# Mutating a minibinder against a bacterial LacI/GalR-like sensor domain

The target was a bacterial transcriptional regulator LacI/GalR-like sensor domain-containing protein.

Target sequence: MFTPHPLHDVDHEHLIYHSTQRFLEAGHRRIAIMNPPEFLNYTGLRLRGYRRVFADAGLQVDPDLIHNSALSFETGCESMNRFLKLDSPPTAFIAPGVSSALGMLNALQNANLQLGVDVGLIAFEGTRFLGFNSPGISAYHASLEEAGEQLCSLLLRRLGGEPAMALQRVKNAEYRDRGSG

Starting binder sequence: SEKERKLSADRMLKRIAQDALAFYQDVKAKGGGYDPKFVQSQIDDLKSVIRLYTEKIAAVKAQ

Predicted structure:
């Protein structure tokens, strides 16, 4: 895979490509992506990264797994509920920002689904937001030294405080831990 | 227990909203190249989310 931009400038296509690819490698097959509307510059780039993963794997993209909507808590809830109503619901989700991710997580909680046990979720809020130190949602702390190691997960699935930071340092930790999300 | 799991989940979501709010408040103060209307919409949204989870946590504790 080739990226035209340095990783420290964050290429949205590259970021989504690797996040989607990681979900496939972890065994997820139906991976939903919520995107902002076109007024945010990066929606097209994110969709290209998503579609390229499936094309490279020889798999078809299901358009029902793509939902573009305004970025808010409420639309995140609505988007997740839409995905969960599908005949074959996705088990992995890519959120376009934190407000939407919180809405999606709220909908998962209301559906009694556990992140990291039942489903996986990754969210991005540009590179600046990835400086979270929250143990529950880490947008990966995308320090410059870690920018080339692909983000694995915004959230750890284990309630009870397992640090998200442990996943940032070991590229294959998900594979060894048989991580589900 | 289930009560402890609900509290832990609700506290996690509240903390995430608080961290995100702090991020967007910093962006607003510094004028960091984001659309000001978008930044304000996120701030307003996150404050509402924090309130929601504050209330949910209180409700679980009262059970």
């Amino acid at each position: 895979m080739f990226t035209p931009h340095p990783l420290h400038d964050v290429d949205h296509e590259h970021l989504i490509y690797h996040s989607t690819q990681r979900f496939l490698e972890a065994g997820h097959r139906r991976i939903a992506i919520m995107n902002p509307p076109e007024f945010l510059n990066y929606t097209g780039l994110r969709l290209r990264g998503y579609r390229r993963v499936f094309a490279d794997a020889g798999l078809q993209v299901d358009p029902d797994l793509i939902h573009n909507s305004a970025l808010s808590f409420e639309t995140g809830c609505e988007s997740m509920n839409r995905f969960l109503k599908l005949d074959s619901p996705p088990t992995a989700f890519i959120a376009p920002g934190v407000s939407s991710a919180l809405g999606m997580l709220n909908a998962l909680q209301n559906a009694n689904l556990q992140l990291g046990v039942d489903v996986g979720l990754i969210a991005f809020e540009g590179t600046r937001f990835l400086g979270f130190n929250s143990p529950g949602i880490s947008a990966y702390h995308a320090s410059l030294e870690e920018a080339g190691e692909q983000l694995c997960s915004l959230l750890l699935r284990r309630l009870g405080g397992e640090p998200a930071m442990a996943l940032q340092r070991v590229k294959n930790a998900e594979y060894r831990d048989r991580g589900s999300g | 227990s289930e009560k402890e799991r609900k509290l832990s989940a609700d506290r996690m979501l509240k903390r995430i909203a608080q961290d995100a709010l702090a991020f967007y408040q910093d962006v607003k103060a510094k004028g960091g190249g984001y659309d000001p209307k978008f930044v304000q919409s996120q701030i307003d949204d996150l404050k509402s989310v924090i309130r929601l989870y504050t209330e949910k946590i209180a409700a679980v504790k009262a059970q």

All structures and changes in binding described here are computational predictions, not experimental observations.

## 1. Ala9Pro, Ala20Val and Leu52Val

In the starting binder, the first reference, Ala9 and Ala20 sat on helix 1, grazing target Gln109 and packing against target Val98, respectively. Leu52, on helix 2, lay against target Phe73.

With all three mutated, the modelled interface deteriorated sharply, and no reliable binding arrangement emerged. Proline may have disrupted the helix, or valine crowded position 20, but the effects could not be separated.

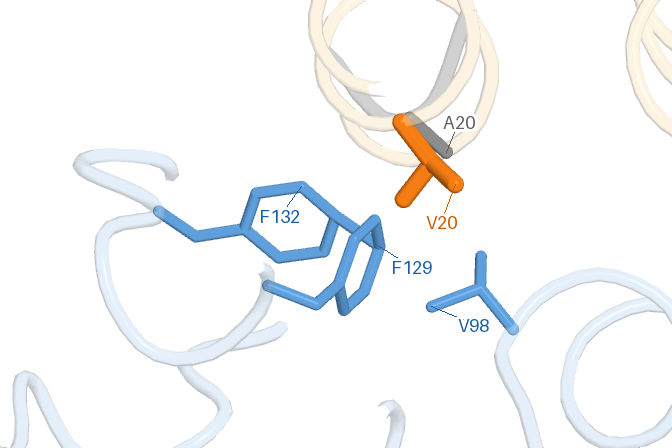
Ala20Val overlaid on the reference pose near target Val98, Phe129 and Phe132, with the old side chain gray, the new one orange and target residues blue. Only one of the repeated predictions is pictured each time, with dashes for its possible hydrogen bonds; the text goes by what most predictions agree on, which may be fewer bonds.

## 2. Asp10Glu

Binder Asp10, on helix 1, was hydrogen-bonded to target Gln109. Glutamate kept its charge and added a methylene group.

The modelled interaction got weaker. Glu10 only brushed Gln109, and as the binder shifted, its Tyr53 and Lys56 lost their hydrogen bonds to that residue and its Leu13 left target Leu102. The shorter acid probably suited the spacing here better.

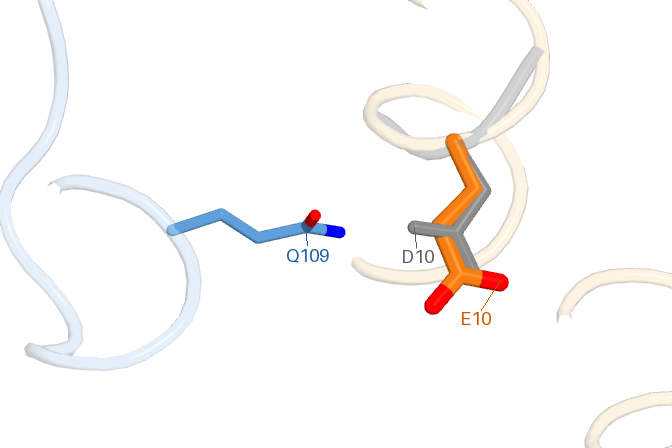
Asp10Glu beside target Gln109, with the old binder overlaid on the new pose.

## 3. Ala20Gly

This mutation removed the methyl group with which binder Ala20 rested on target Val98.

The modelled interface improved, and the variant became the reference. The binder moved, leaving Gly20 in only marginal contact with Val98. The contacts did not explain the gain, though a smaller residue may have let helix 1 settle more comfortably.

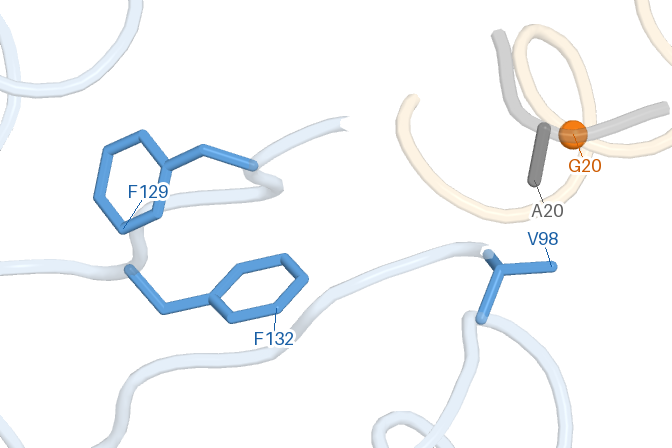
Ala20Gly with target Val98, Phe129 and Phe132.

## 4. Tyr24Leu and Asp45Trp

Binder Tyr24, on helix 1, packed against and hydrogen-bonded to target Glu125. Asp45, on helix 2, lay against target Ser72 and accepted a hydrogen bond from the backbone of Phe73.

The modelled interaction became much weaker, with no dependable pose. Tryptophan could not replace aspartate as an acceptor and may have been too bulky, although losing the ring at position 24 could also have mattered.

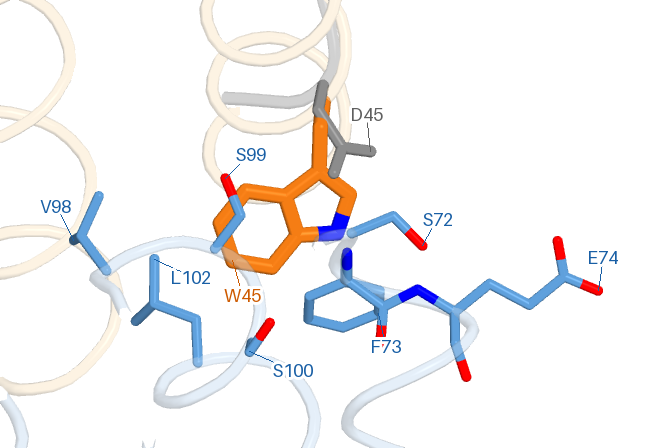
Asp45Trp overlaid on the reference pose, with target residues including Ser72, Phe73 and Ser99.

## 5. Phe23Met and Leu52Trp

In the reference, binder Phe23 on helix 1 leaned on target Glu125, and Leu52 on target Phe73.

Together these mutations made the modelled interface deteriorate. Met23 touched target Glu125 and Phe129, and Trp52 reached target Asn106 as well as Phe73, but the binder shifted and its Lys56 lost a hydrogen bond to Asn106. The large indole may have disturbed that polar pairing.

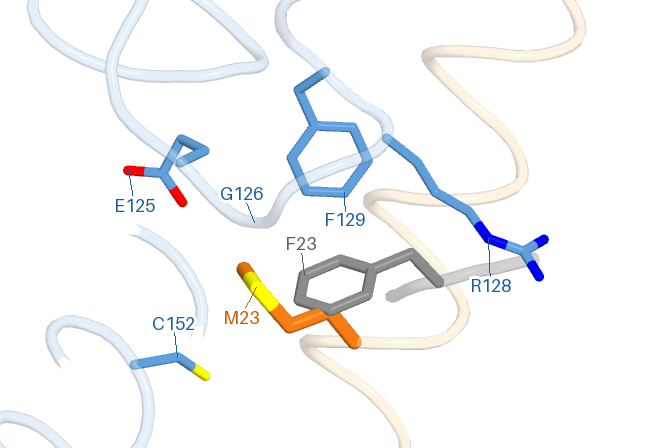
Phe23Met with target residues including Glu125, Arg128 and Phe129.

## 6. Ala17Asp

Binder Ala17, on helix 1, made only glancing contact with target Leu102.

Aspartate left the modelled interaction far weaker, and the binder could not be placed with confidence. A carboxylate beside leucine would probably lose water without gaining a polar partner, and there may have been little room for anything beyond a methyl group.

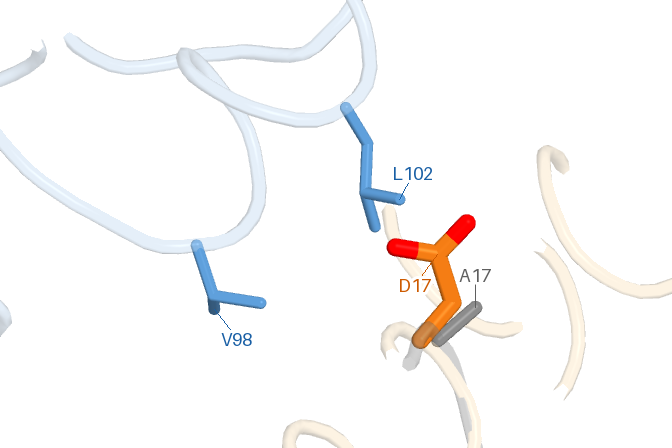
Ala17Asp overlaid on the reference pose near target Val98 and Leu102.

## 7. Ala17Thr and Val49Trp

Binder Ala17, at the edge of target Leu102, was mutated along with Val49, which packed from helix 2 onto target Phe73.

A large deterioration of the modelled interface followed, without a trustworthy pose. Both replacements added bulk, and either could have held the helices away from the target.

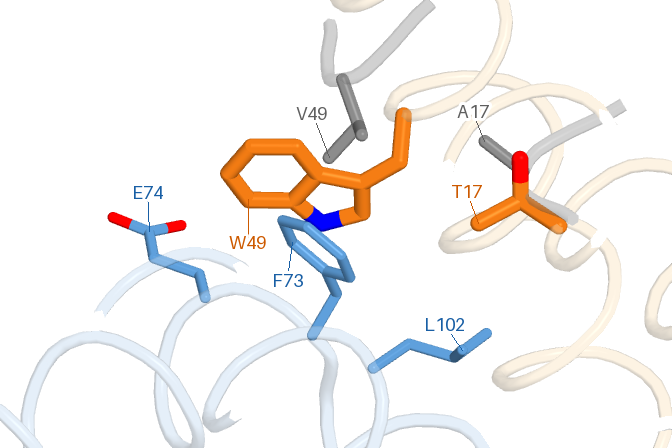
Val49Trp and Ala17Thr with target Phe73, Glu74 and Leu102.

## 8. Ala17Gln and Asp45Tyr

Glutamine replaced binder Ala17 near target Leu102, and tyrosine replaced Asp45, the partner of target Ser72 and the Phe73 backbone.

The modelled interaction got much weaker, and no convincing complex formed. Crowding at either position was plausible, as was loss of the aspartate's hydrogen bond. Neither mutation could be singled out.

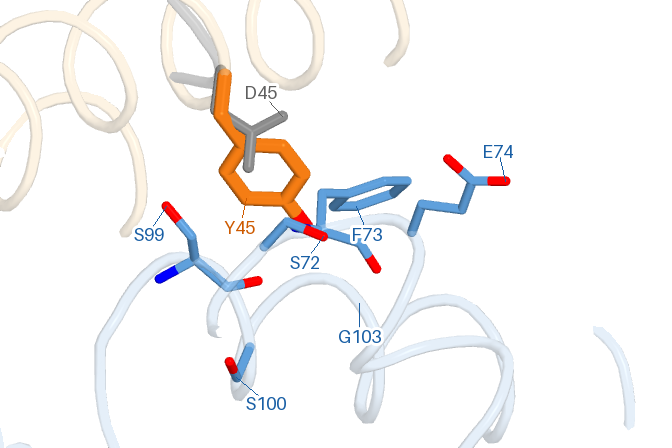
Asp45Tyr overlaid on the reference pose, with target residues including Ser72, Phe73 and Ser99.

## 9. Leu13Met, Phe38Tyr and Tyr53Met

Binder Leu13, on helix 1, packed against target Leu102 and Leu105. On helix 2, Phe38 rested on target Leu71 and Tyr53 hydrogen-bonded to target Asn106.

The modelled interaction got stronger, and all three mutations entered the reference. Met13 kept both leucine contacts and reached Asn106, Tyr38 stayed on Leu71 while hydrogen-bonding to target Glu125, and Met53 traded the tyrosine's hydrogen bond for packing on target Phe73. In the shifted pose, the binder's Lys6 backbone and Ala9 engaged target Gln109, and its Asp45 hydrogen-bonded to target Ser99.

Flexible methionines may have fitted the hydrophobic surface well, and the new hydroxyl supplied a donor for an acid, but the credit belonged to the combination.

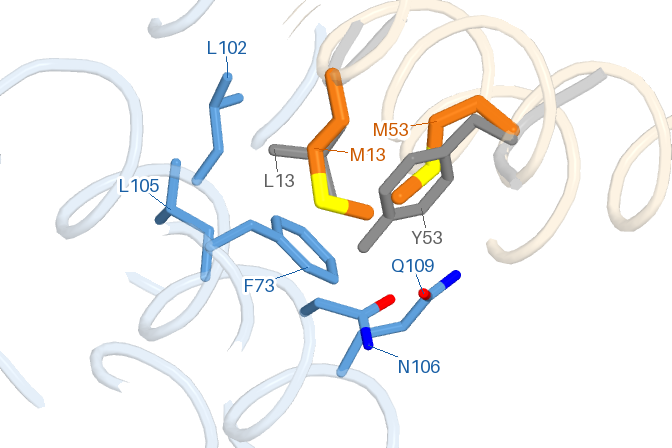
Leu13Met and Tyr53Met with target Phe73, Leu102, Leu105, Asn106 and Gln109, with the old binder overlaid on the new pose.

## 10. Ala9Gly, Gly20Ala and Asp45Ala

Binder Ala9 now packed on target Gln109, while Gly20 had no consistent partner. Asp45 touched target Ser72 and hydrogen-bonded to Ser99 and the Phe73 backbone.

This time the modelled interface deteriorated. Ala20 regained target Val98, but Gly9 scarcely met Gln109 and Ala45 only skimmed Ser99. The binder shifted, losing hydrogen bonds from its Lys6 backbone and Lys56 to Gln109, and from its Gln42 to the target's Leu71 backbone. Removing the carboxylate was a plausible cause, as was undoing the earlier gain at position 20.

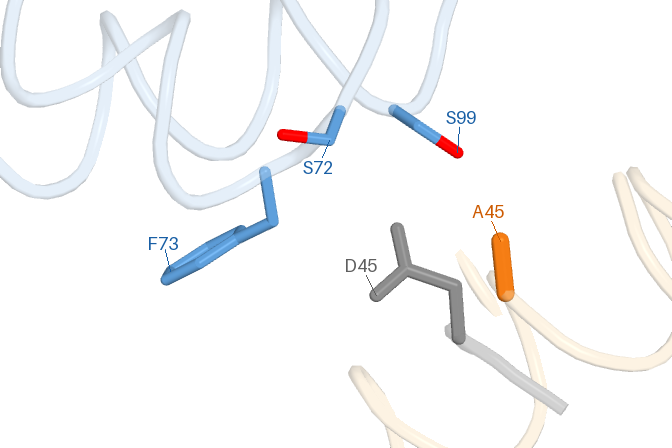
Asp45Ala with target Ser72, Phe73 and Ser99.

## 11. Ala17Ile

Binder Ala17, still in light contact with target Leu102, was replaced by a branched hydrophobic residue.

The modelled interaction weakened greatly, leaving no credible pose. Since isoleucine and aspartate had each done this alone, size seemed a better explanation than charge. The threonine and glutamine variants were consistent with that reading.

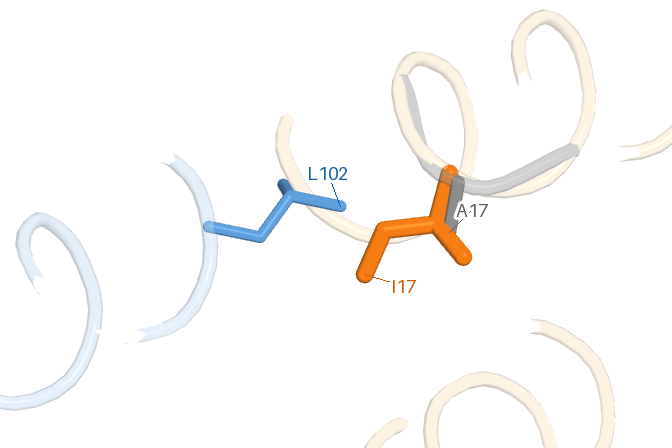
Ala17Ile overlaid on the reference pose beside target Leu102.

## 12. Phe23Lys and Lys56Arg

Binder Phe23 had no persistent target contact in this reference. Lys56, on helix 2, hydrogen-bonded to target Asn106 and Gln109.

The modelled interface deteriorated, and the binder adopted a different pose. Lys23 packed on target Arg128 and Phe129 and hydrogen-bonded to the Arg128 backbone, while Arg56 kept Asn106 but lost Gln109. The new contacts may have favored a poorer overall orientation, though either mutation could have been responsible.

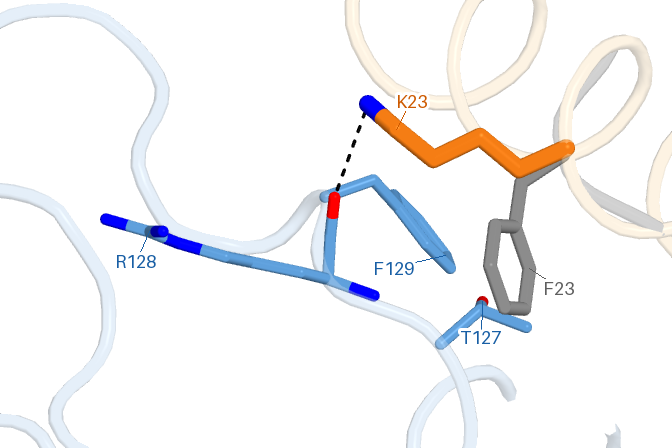
Phe23Lys with target Thr127, Arg128 and Phe129, with the old binder overlaid on the new pose.

## 13. Ala9Gly and Tyr24Phe

Binder Ala9 rested against target Gln109, and Tyr24 both packed on and hydrogen-bonded to target Glu125. Each mutation trimmed a small group.

The modelled interface improved, making this variant the reference. Phe24 packed on target Val98 as well as Glu125, and the shift brought binder Leu46 against target Ser99. Gly9 hardly touched Gln109, which also lost its hydrogen bonds to the binder's Lys6 backbone and Lys56.

Without its hydroxyl, the ring may have sat more easily against valine while binder Tyr38 still satisfied Glu125. Neither mutation was tested alone, however.

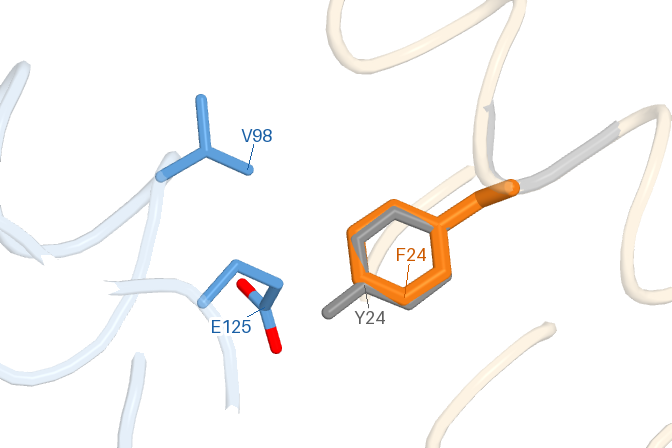
Tyr24Phe with target Val98 and Glu125, with the old binder overlaid on the new pose.

## 14. Gly33Ala, Tyr34Trp and Leu46Lys

In the binder's loop, Gly33 brushed target His5 and Tyr34 packed on target Pro4. Leu46, on helix 2, lay against target Val98 and Ser99.

The modelled interaction became far weaker. Ala33 had no lasting contact, Trp34 moved to target Leu144, and Lys46 hydrogen-bonded to Ser99 but left Val98. Packing was also lost between binder Ile16, Phe24 and Tyr38 and target Phe132, Glu125 and Leu71, respectively. A charge in the hydrophobic center, or a reshaped loop, could have displaced the binder.

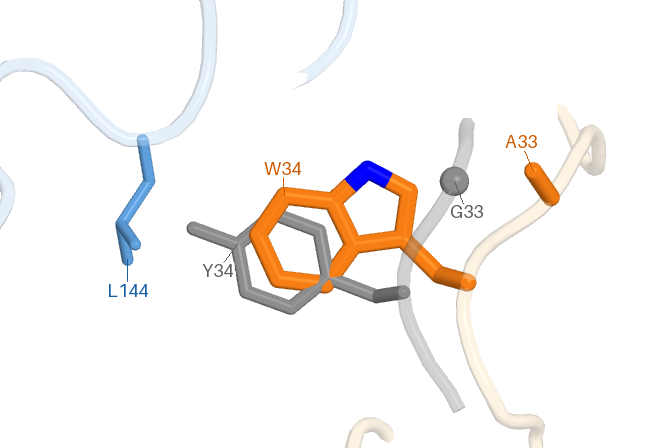
Tyr34Trp and Gly33Ala with target Leu144, with the old binder overlaid on the new pose.

## 15. Ile16Trp and Tyr34Trp

Binder Ile16, on helix 1, packed against target Leu102 and Phe132, and Tyr34 against target Pro4.

With tryptophan at both sites, the modelled interface deteriorated severely and no reliable pose remained. The previous Trp34 variant had at least retained a pose, which suggested crowding at position 16 without isolating it.

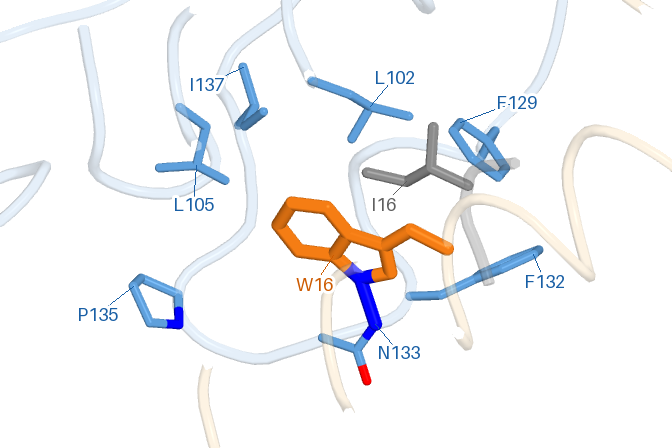
Ile16Trp with target residues including Leu102, Leu105 and Phe132.

## The final design and what the target wants

Variant 13 was the best overall, carrying Ala9Gly, Leu13Met, Ala20Gly, Tyr24Phe, Phe38Tyr and Tyr53Met. Its modelled interaction was far stronger than that of the starting binder, and its interface was predicted with confidence.

Final binder sequence: SEKERKLSGDRMMKRIAQDGLAFFQDVKAKGGGYDPKYVQSQIDDLKSVIRLMTEKIAAVKAQ

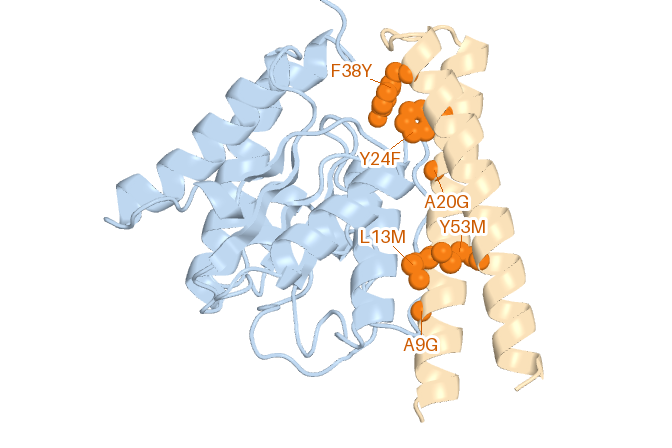
The final complex, with the target pale blue, the binder pale orange and side chains that differ from the start as orange spheres.

The predictions favored a hydrophobic center of moderately sized side chains. Binder Met13 and Ile16 covered target Leu102, Phe24 and Leu46 met target Val98, and Val49, Leu52 and Met53 surrounded target Phe73. Toward the edges, binder Phe23 and Tyr34 rested on target Arg128 and Pro4.

Around this packing, they favored polar groups of suitable reach: binder Asp10 for target Gln109, Tyr38 for Glu125, Gln42 for Ser99 and the Leu71 backbone, Asp45 for the Phe73 backbone, and Lys56 for Asn106.

Single mutations gave the clearest guidance, favoring glycine at binder position 20, alanine over larger residues at 17, and aspartate over glutamate at 10. Less directly, combined mutations argued against replacing Asp45, putting a charge at 46 or proline at 9, and introducing tryptophan at 16, 34, 49 or 52.